Q: How does the starting nanobody sit on its target, a bacterial 5'-deoxynucleotidase?

Target: MTGQVADLLFEAKFLKEIPRSGFQFLGAGKESVAEHSFMTVFIAFVLSTMEPEIDARKLVAMCIVHDLPESRIGDLNNVQKAYVKANETRALEDLGGTSSLKAGIAGLLSEFNAGTSAEARLAKDADQLGLILELKDLIDKGYAPAHKWLPYVLDRLQTGSGRQIADEILATERDRWWMKNYLDSPESSL

Starting nanobody: EVQLVESGGGLVKPGGSLRLSCAASGFAIEFYNMAWFRQAPGKEREFVSAIEWDGDTEYADSVKGRFTISRDNAKNSLYLQMNSLRAEDTAVYYCAAAYLGVGEESMNYWGQGTLVTVSS

Predicted starting complex, target first:
């Protein structure tokens, strides 16, 4: 069938339009599912360099596709989940792409959702670290309510590498990576 | 990496005071629940006091009114001011940190402990 891969690509592109719903309850911040997915994948890449025994290709691929069903289901938050039951199985069945590509994506999502493999545990941590980074950014901007969420997100971390990165995020000011150029250079003015 | 290093233990007479310190490195204590536990010889480790990330404090009944937990986020340090010490306070005191909860089973990080001896 013509366009099977293109159908998948347009579906994935649509994640740019799906808002992350948790920020509505937090009362600040904004992120699309696509933006979240990029950060999750980047953090997974970082975690892969810390974990020599894992399958880095599988870890990164798992993170790339982990929220793909949200193109159809949206990003359901914990309040919505009390009233809405998503049919993820059917969303995956209806996915575009070749039979081989669909099977590969389904396998990665199944492993991610089960959450028991070393790669899946790291992928879950990468997902949570993305949120930890957003919460820390808001805290550094002075948004105190984000502080209330932080303990619960930290408690979901499952791996030593994930906890190490979380500890580092929390010890680092959001703007240090570029503000030091002004603080370390007397010729520079803000 | 992550370390919790206790200090300030020692020998003190009943009725005396001591101040324990716990220096943290590798993480920012501001975002964690911090706690003190103690273990007397031949006994199980027991909760002493905690200060939660939001500043709420808890104390074991046996130490209420005598011990005060505090922290200094700028120095990344936890403290336990121990007043009106009794022989029953003799123990190894441990600093600990958790993401959530204050119970022994919730602690993610532990120090090596500092010995406090209360004797005549």
């Amino acid at each position: 069938m013509t366009g099977q891969v293109a159908d998948l690509l347009f579906e994935a592109k649509f994640l740019k339009e799906i808002p992350r719903s948790g920020f509505q309850f937090l009362g600040a911040g904004k992120e699309s599912v696509a933006e979240h997915s990029f950060m999750t994948v980047f953090i997974a890449f970082v975690l892969s360099t810390m974990e020599p025994e894992i399958d880095a290709r599988k870890l990164v691929a798992m993170c790339i596709v982990h929220d793909l069903p949200e193109s159809r289901i949206g990003d359901l938050n914990n309040v919505q989940k009390a009233y809405v039951k998503a049919n993820e199985t059917r969303a995956l069945e209806d996915l575009g792409g070749t039979s081989s590509l669909k099977a590969g994506i389904a396998g990665l999502l199944s492993e991610f959702n089960a959450g028991t493999s070393a790669e899946a545990r790291l992928a879950k941590d990468a997902d949570q670290l993305g949120l930890i980074l957003e919460l820390k950014d808001l805290i550094d901007k002075g948004y105190a309510p984000a502080h209330k969420w932080l303990p619960y997100v930290l408690d979901r971390l499952q791996t030593g590498s994930g906890r190490q990165i979380a500890d580092e995020i929390l010890a680092t000011e959001r703007d240090r990576w570029w503000m030091k150029n002004y603080l370390d250079s007397p010729e520079s003015s803000l | 990496e992550v370390q919790l290093v206790e200090s300030g233990g020692g020998l003190v007479k009943p009725g005396g005071s001591l101040r324990l310190s716990c220096a943290a490195s590798g993480f920012a204590i501001e975002f964690y629940n911090m706690a003190w536990f103690r273990q007397a010889p031949g006994k199980e480790r027991e909760f002493v006091s905690a200060i939660e990330w939001d500043g709420d404090t808890e104390y074991a009944d046996s130490v209420k009114g005598r011990f005060t937990i505090s922290r200094d986020n700028a120095k990344n340090s936890l403290y336990l001011q121990m007043n009106s010490l009794r022989a029953e306070d003799t123990a190894v005191y441990y600093c600990a940190a958790a993401y959530l909860g204050v119970g022994e089973e919730s602690m993610n990080y532990w120090g090596q402990g500092t010995l406090v001896t209360v004797s005549s």

A: All structures and binding effects here are computed predictions, not laboratory measurements. Numbering runs sequentially along each chain, without an antibody scheme.

The nanobody covers a helical patch. In CDR1, Phe31 nestles among the target's Lys136, Ile139, His147, Leu150 and Leu170, while Phe27 and Ala28 meet target Asp167 and Ala171, respectively. Binder Tyr32 and Tyr109 hydrogen-bond to that aspartate. Trp53 of CDR2 rests on target His147, Lys148 and Pro151, and Tyr99 and Leu100 of CDR3 lie around target Asp155.

Q: Each round is compared with the best design so far, the incumbent. Assess whether the E30H variant is likely to gain or lose affinity.

A: Likely to gain, so it becomes the incumbent. Binder Glu30 only grazes target His147, whereas His30 rests against it. A ring may offer that histidine a better surface than a flexible carboxylate does.

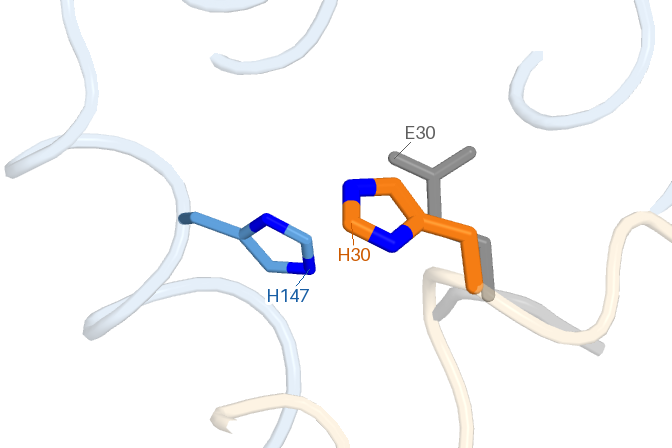
E30H beside target His147, with the old side chain gray, the new one orange and target residues blue. These views use one predicted model apiece and draw its polar contacts as dashes; the discussion ignores those that don't recur across predictions.

Q: Is W53Y+Y99W likely to strengthen binding?

A: No, it probably weakens it greatly. In the incumbent, Trp53 covers target His147, Lys148 and Pro151, while Tyr99 touches target Leu154 and Arg163 and hydrogen-bonds to Asp167. The variant has no reliable placement. Shrinking one ring system or losing the other's hydroxyl could be responsible.

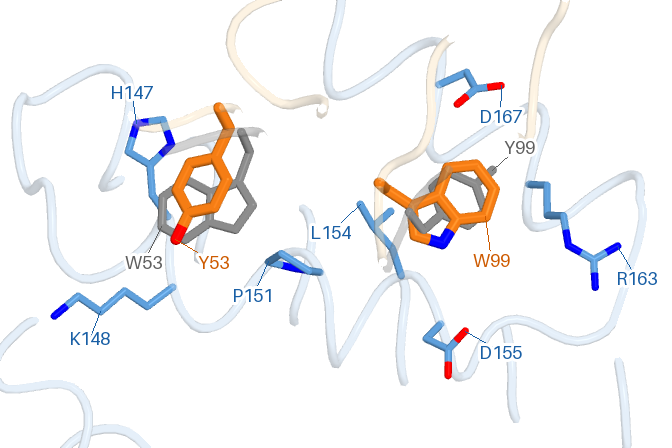
W53Y+Y99W with target His147, Lys148, Pro151, Leu154, Arg163 and Asp167.

Q: Would the F31T variant bind less well than the incumbent?

A: Yes, much less well in the prediction, which finds no convincing arrangement. Threonine is small and polar, and probably cannot fill the space the phenyl ring occupies among target Ile139, Leu150 and Leu170.

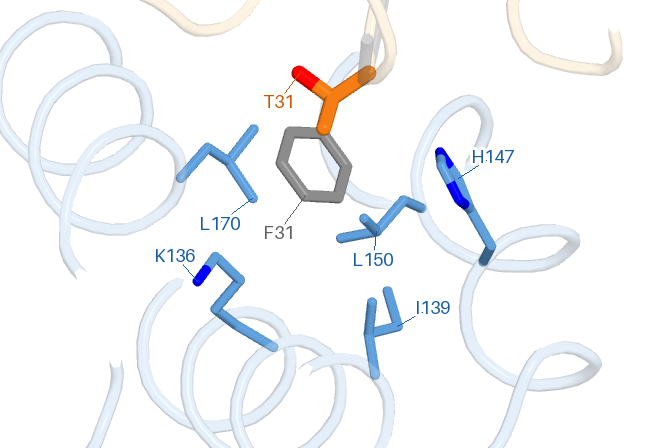
F31T overlaid on the earlier pose, with target Lys136, Ile139, His147, Leu150 and Leu170.

Q: Can you tell me whether H30K+W53V improves or worsens binding?

A: It is predicted to worsen it sharply, leaving the docking uncertain. Both replaced rings touch target His147, and a flexible lysine and short valine may cover it poorly. Their separate effects are unknown.

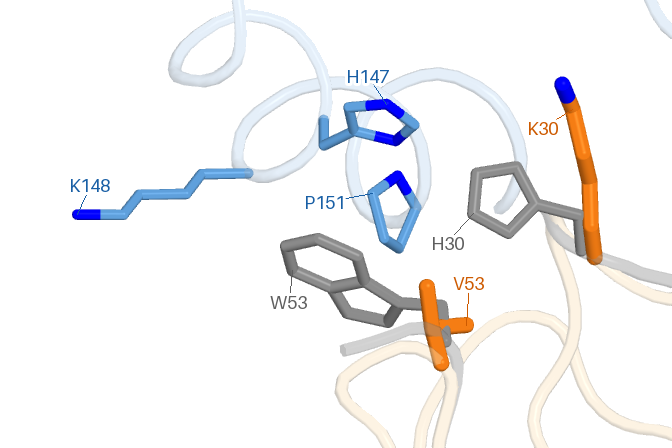
H30K+W53V with target His147, Lys148 and Pro151.

Q: Assess whether F31R is likely to gain or lose affinity.

A: Likely to lose a great deal, with no dependable binding geometry. Arginine would bring a charge into the largely nonpolar hollow that holds binder Phe31, and burying it is presumably costly.

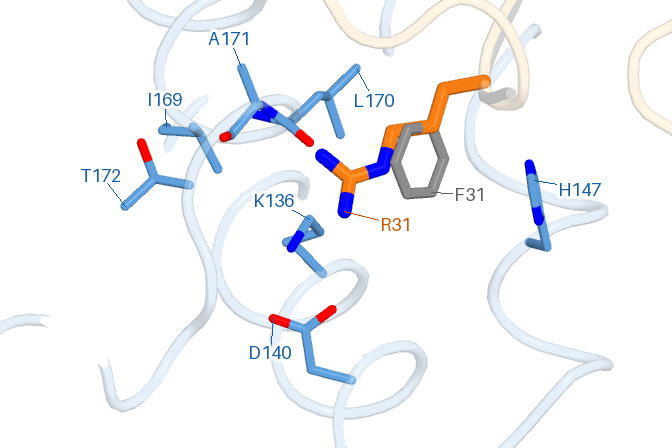
F31R overlaid on the earlier pose, with target residues including Lys136, Asp140, His147 and Leu170.

Q: Is W53T likely to strengthen binding?

A: No, it probably weakens it. Threonine's contacts are uncertain, but it seems too small to span target His147, Lys148 and Pro151 as the broad indole does. This single mutation suggests that binder Trp53 matters in its own right.

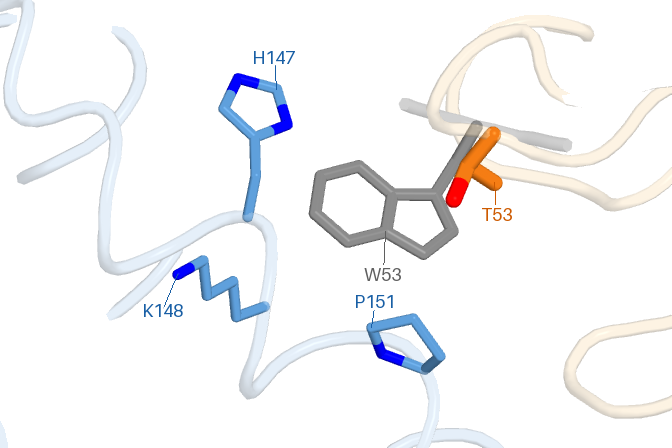
W53T with target His147, Lys148 and Pro151.

Q: Would H30N+W53L bind less well than the incumbent?

A: Yes, far less well, as modelled, and it cannot be placed with confidence. Asparagine stays polar and leucine hydrophobic, but neither offers target His147 an aromatic face. Shape may matter here, though neither mutation can be blamed alone.

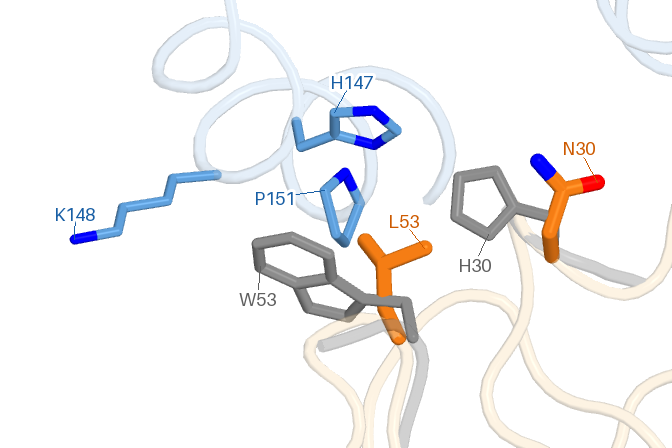
H30N+W53L with target His147, Lys148 and Pro151.

Q: Can you tell me whether A28D improves or worsens binding?

A: It worsens predicted binding. Binder Ala28 brushes target Leu170 and Ala171, and aspartate makes fuller contact with Ala171. That puts a charge against a methyl group, which may cost more in lost hydration than the contact returns.

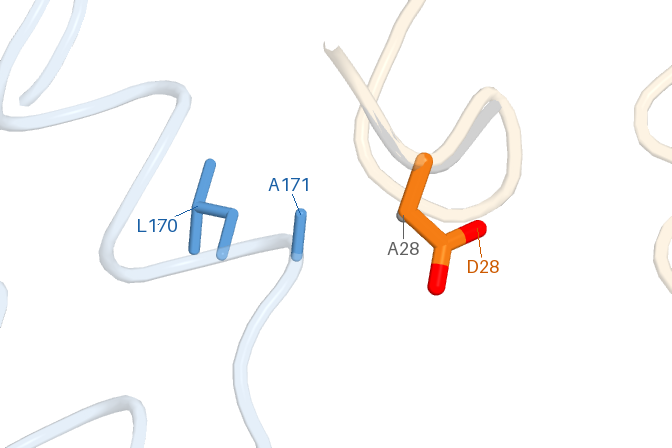
A28D with target Leu170 and Ala171.

Q: Assess whether G26L+A28V is likely to gain or lose affinity.

A: Likely to gain, and both mutations join E30H in the incumbent. Binder Val28 settles against target Ala171, plausibly a better nonpolar match than aspartate. Binder Gly26 skims target Asp167, while Leu26 makes no lasting contact. The contacts point toward valine, but no variant isolates it.

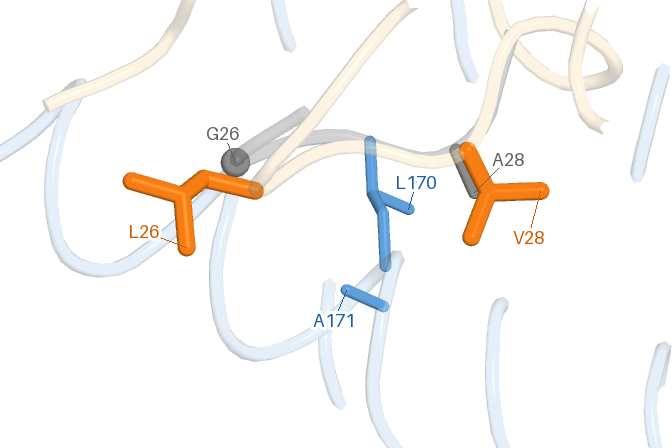
G26L+A28V with target Leu170 and Ala171.

Q: Is F31L likely to strengthen binding?

A: No, it probably weakens it severely. Leucine keeps target Leu170 but loses Lys136, Ile139, His147 and Leu150, and binder His30 also comes away from target His147. Hydrophobicity apparently falls short without the ring's reach and flat shape.

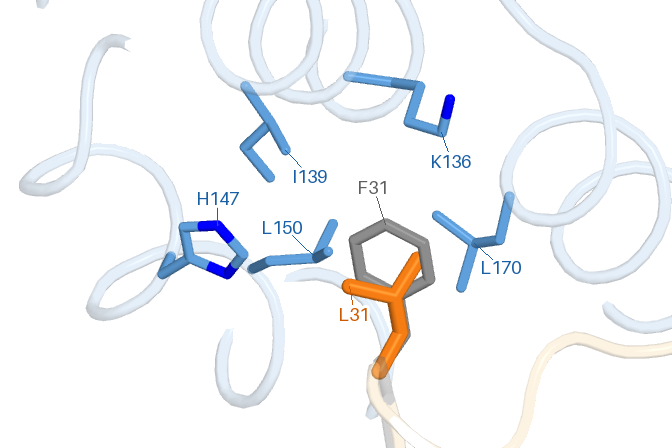
F31L with target Lys136, Ile139, His147, Leu150 and Leu170.

Q: Would Y99E bind less well than the incumbent?

A: Yes, much weaker binding is expected, with no trustworthy pose. Glutamate removes the ring lying against target Leu154 and Arg163. It also replaces a hydrogen-bond donor to target Asp167 with a charge that could repel it.

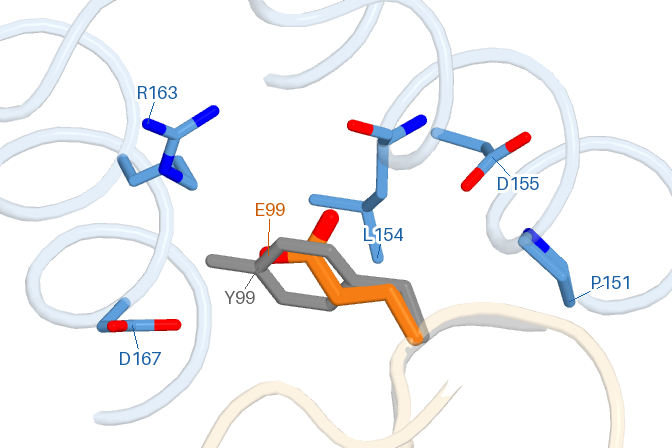
Y99E overlaid on the earlier pose, with target Pro151, Leu154, Asp155, Arg163 and Asp167.

Q: Can you tell me whether F27R+Y99D improves or worsens binding?

A: It worsens computed binding greatly, and the placement is unresolved. Binder Phe27 has no consistent target contact in the incumbent, while Tyr99 again gives way to an acid near target Asp167. That resembles Y99E, although the arginine may contribute too.

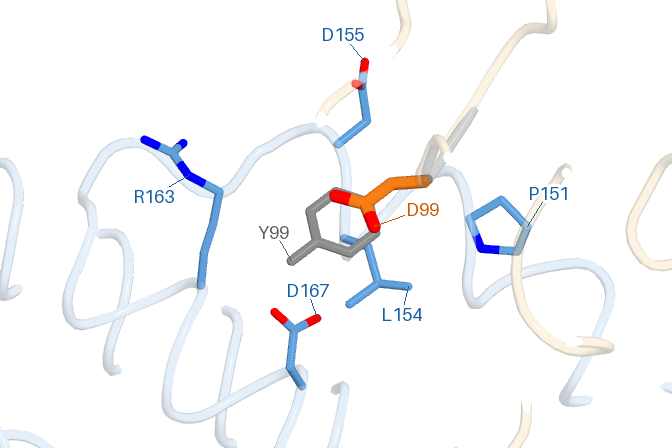
Y99D overlaid on the earlier pose, with target Pro151, Leu154, Asp155, Arg163 and Asp167.

Q: Assess whether Y99R is likely to gain or lose affinity.

A: Likely to lose heavily. Arginine could in principle pair with target Asp155 or Asp167, but target Arg163 is also nearby, and no clear pose emerges. Since both charges fare badly, the site seems to favor tyrosine's neutral ring and hydroxyl.

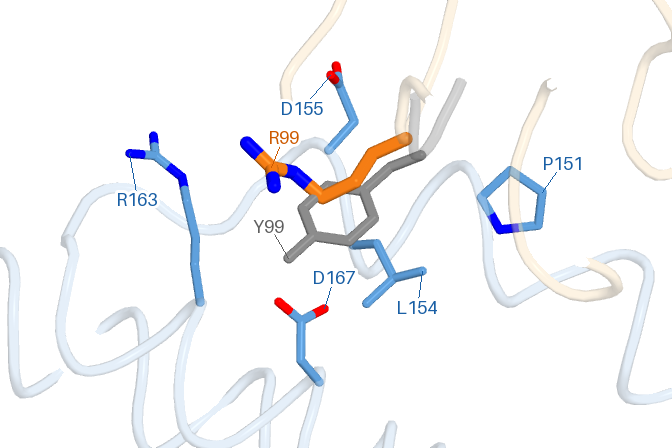
Y99R with target Pro151, Leu154, Asp155, Arg163 and Asp167.

Q: Is Y32N likely to strengthen binding?

A: No, it probably weakens it drastically, leaving the orientation in doubt. Binder Tyr32 hydrogen-bonds to target Asp167 and leans on Leu170. Asparagine can form hydrogen bonds but is probably too short to do both jobs.

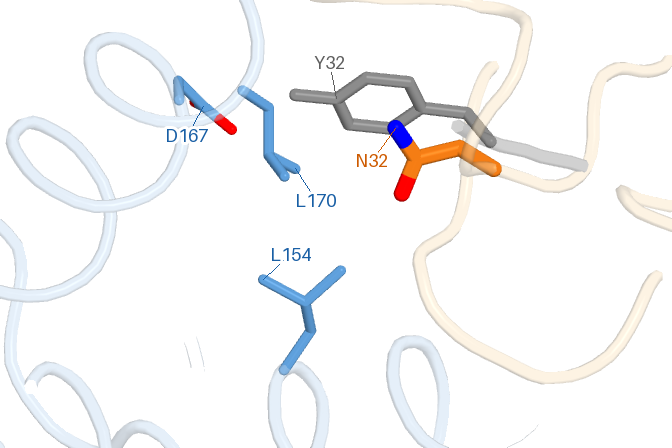
Y32N with target Leu154, Asp167 and Leu170.

Q: Would F27M bind less well than the incumbent?

A: No, it is predicted to bind better and is carried forward. Neither Phe27 nor Met27 of the binder touches the target consistently, so the contacts do not explain the gain.

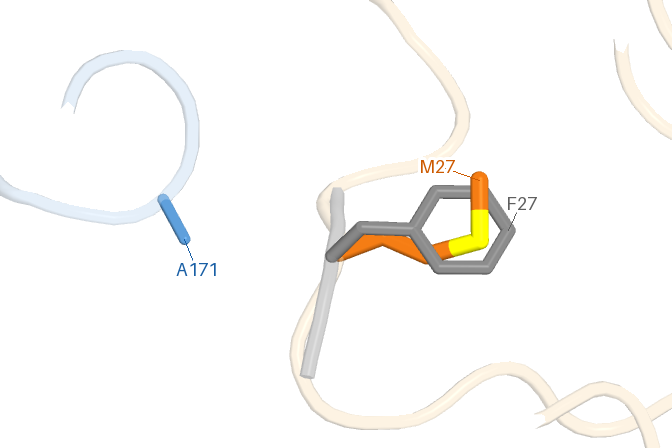
F27M with target Ala171.

Q: Can you tell me whether F31Y+Y32F improves or worsens binding?

A: It is expected to worsen it greatly. Binder Tyr31 keeps most of the old ring's neighbors but loses target Ile139. Binder Phe32 loses the hydrogen bond to target Asp167 and the contact with Leu170, and binder Val2 also leaves that aspartate. A hydroxyl may be unwelcome at 31, needed at 32, or both.

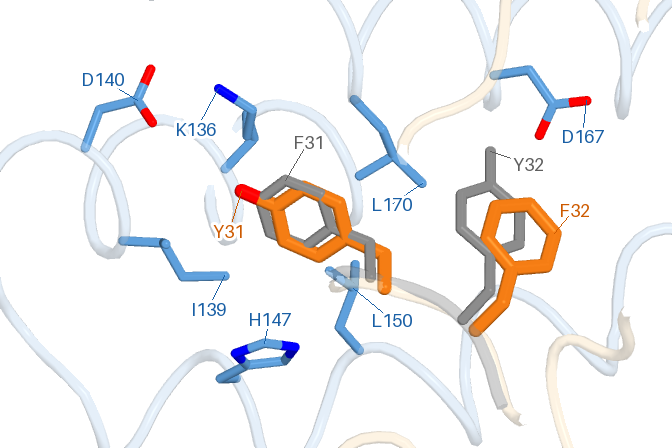
F31Y+Y32F with target Lys136, Ile139, His147, Leu150, Asp167 and Leu170.

Q: Which design is best overall?

A: The one carrying G26L+F27M+A28V+E30H. Its predicted binding is far better than the start's, with moderate confidence in the interface.

Final nanobody: EVQLVESGGGLVKPGGSLRLSCAASLMVIHFYNMAWFRQAPGKEREFVSAIEWDGDTEYADSVKGRFTISRDNAKNSLYLQMNSLRAEDTAVYYCAAAYLGVGEESMNYWGQGTLVTVSS

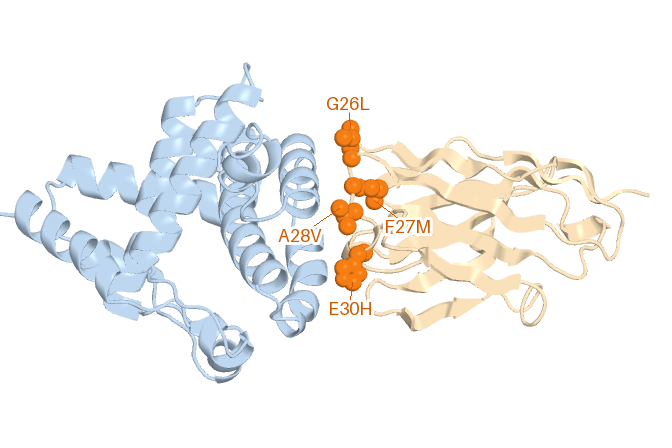
The final complex, with the target pale blue, the binder pale orange and side chains that differ from the start as orange spheres.

Q: What does this target want from a binder?

A: The predictions favor an interface carried by aromatic side chains. Binder Phe31 fills the hollow around target Ile139, Leu150 and Leu170, and binder Trp53 covers target His147, Lys148 and Pro151. Binder Tyr32 and Tyr99 combine ring packing with hydrogen bonds to target Asp167. Binder Val2, Leu100 and Tyr109 also make contact, but their alternatives are untested.

At the edge, the predictions favor histidine at binder position 30, methionine at 27, and valine at 28 together with leucine at 26. They disfavor aspartate at 28, smaller or charged residues at 31, shortening 32 or 53, either charge at 99, and moving the hydroxyl from 32 to 31.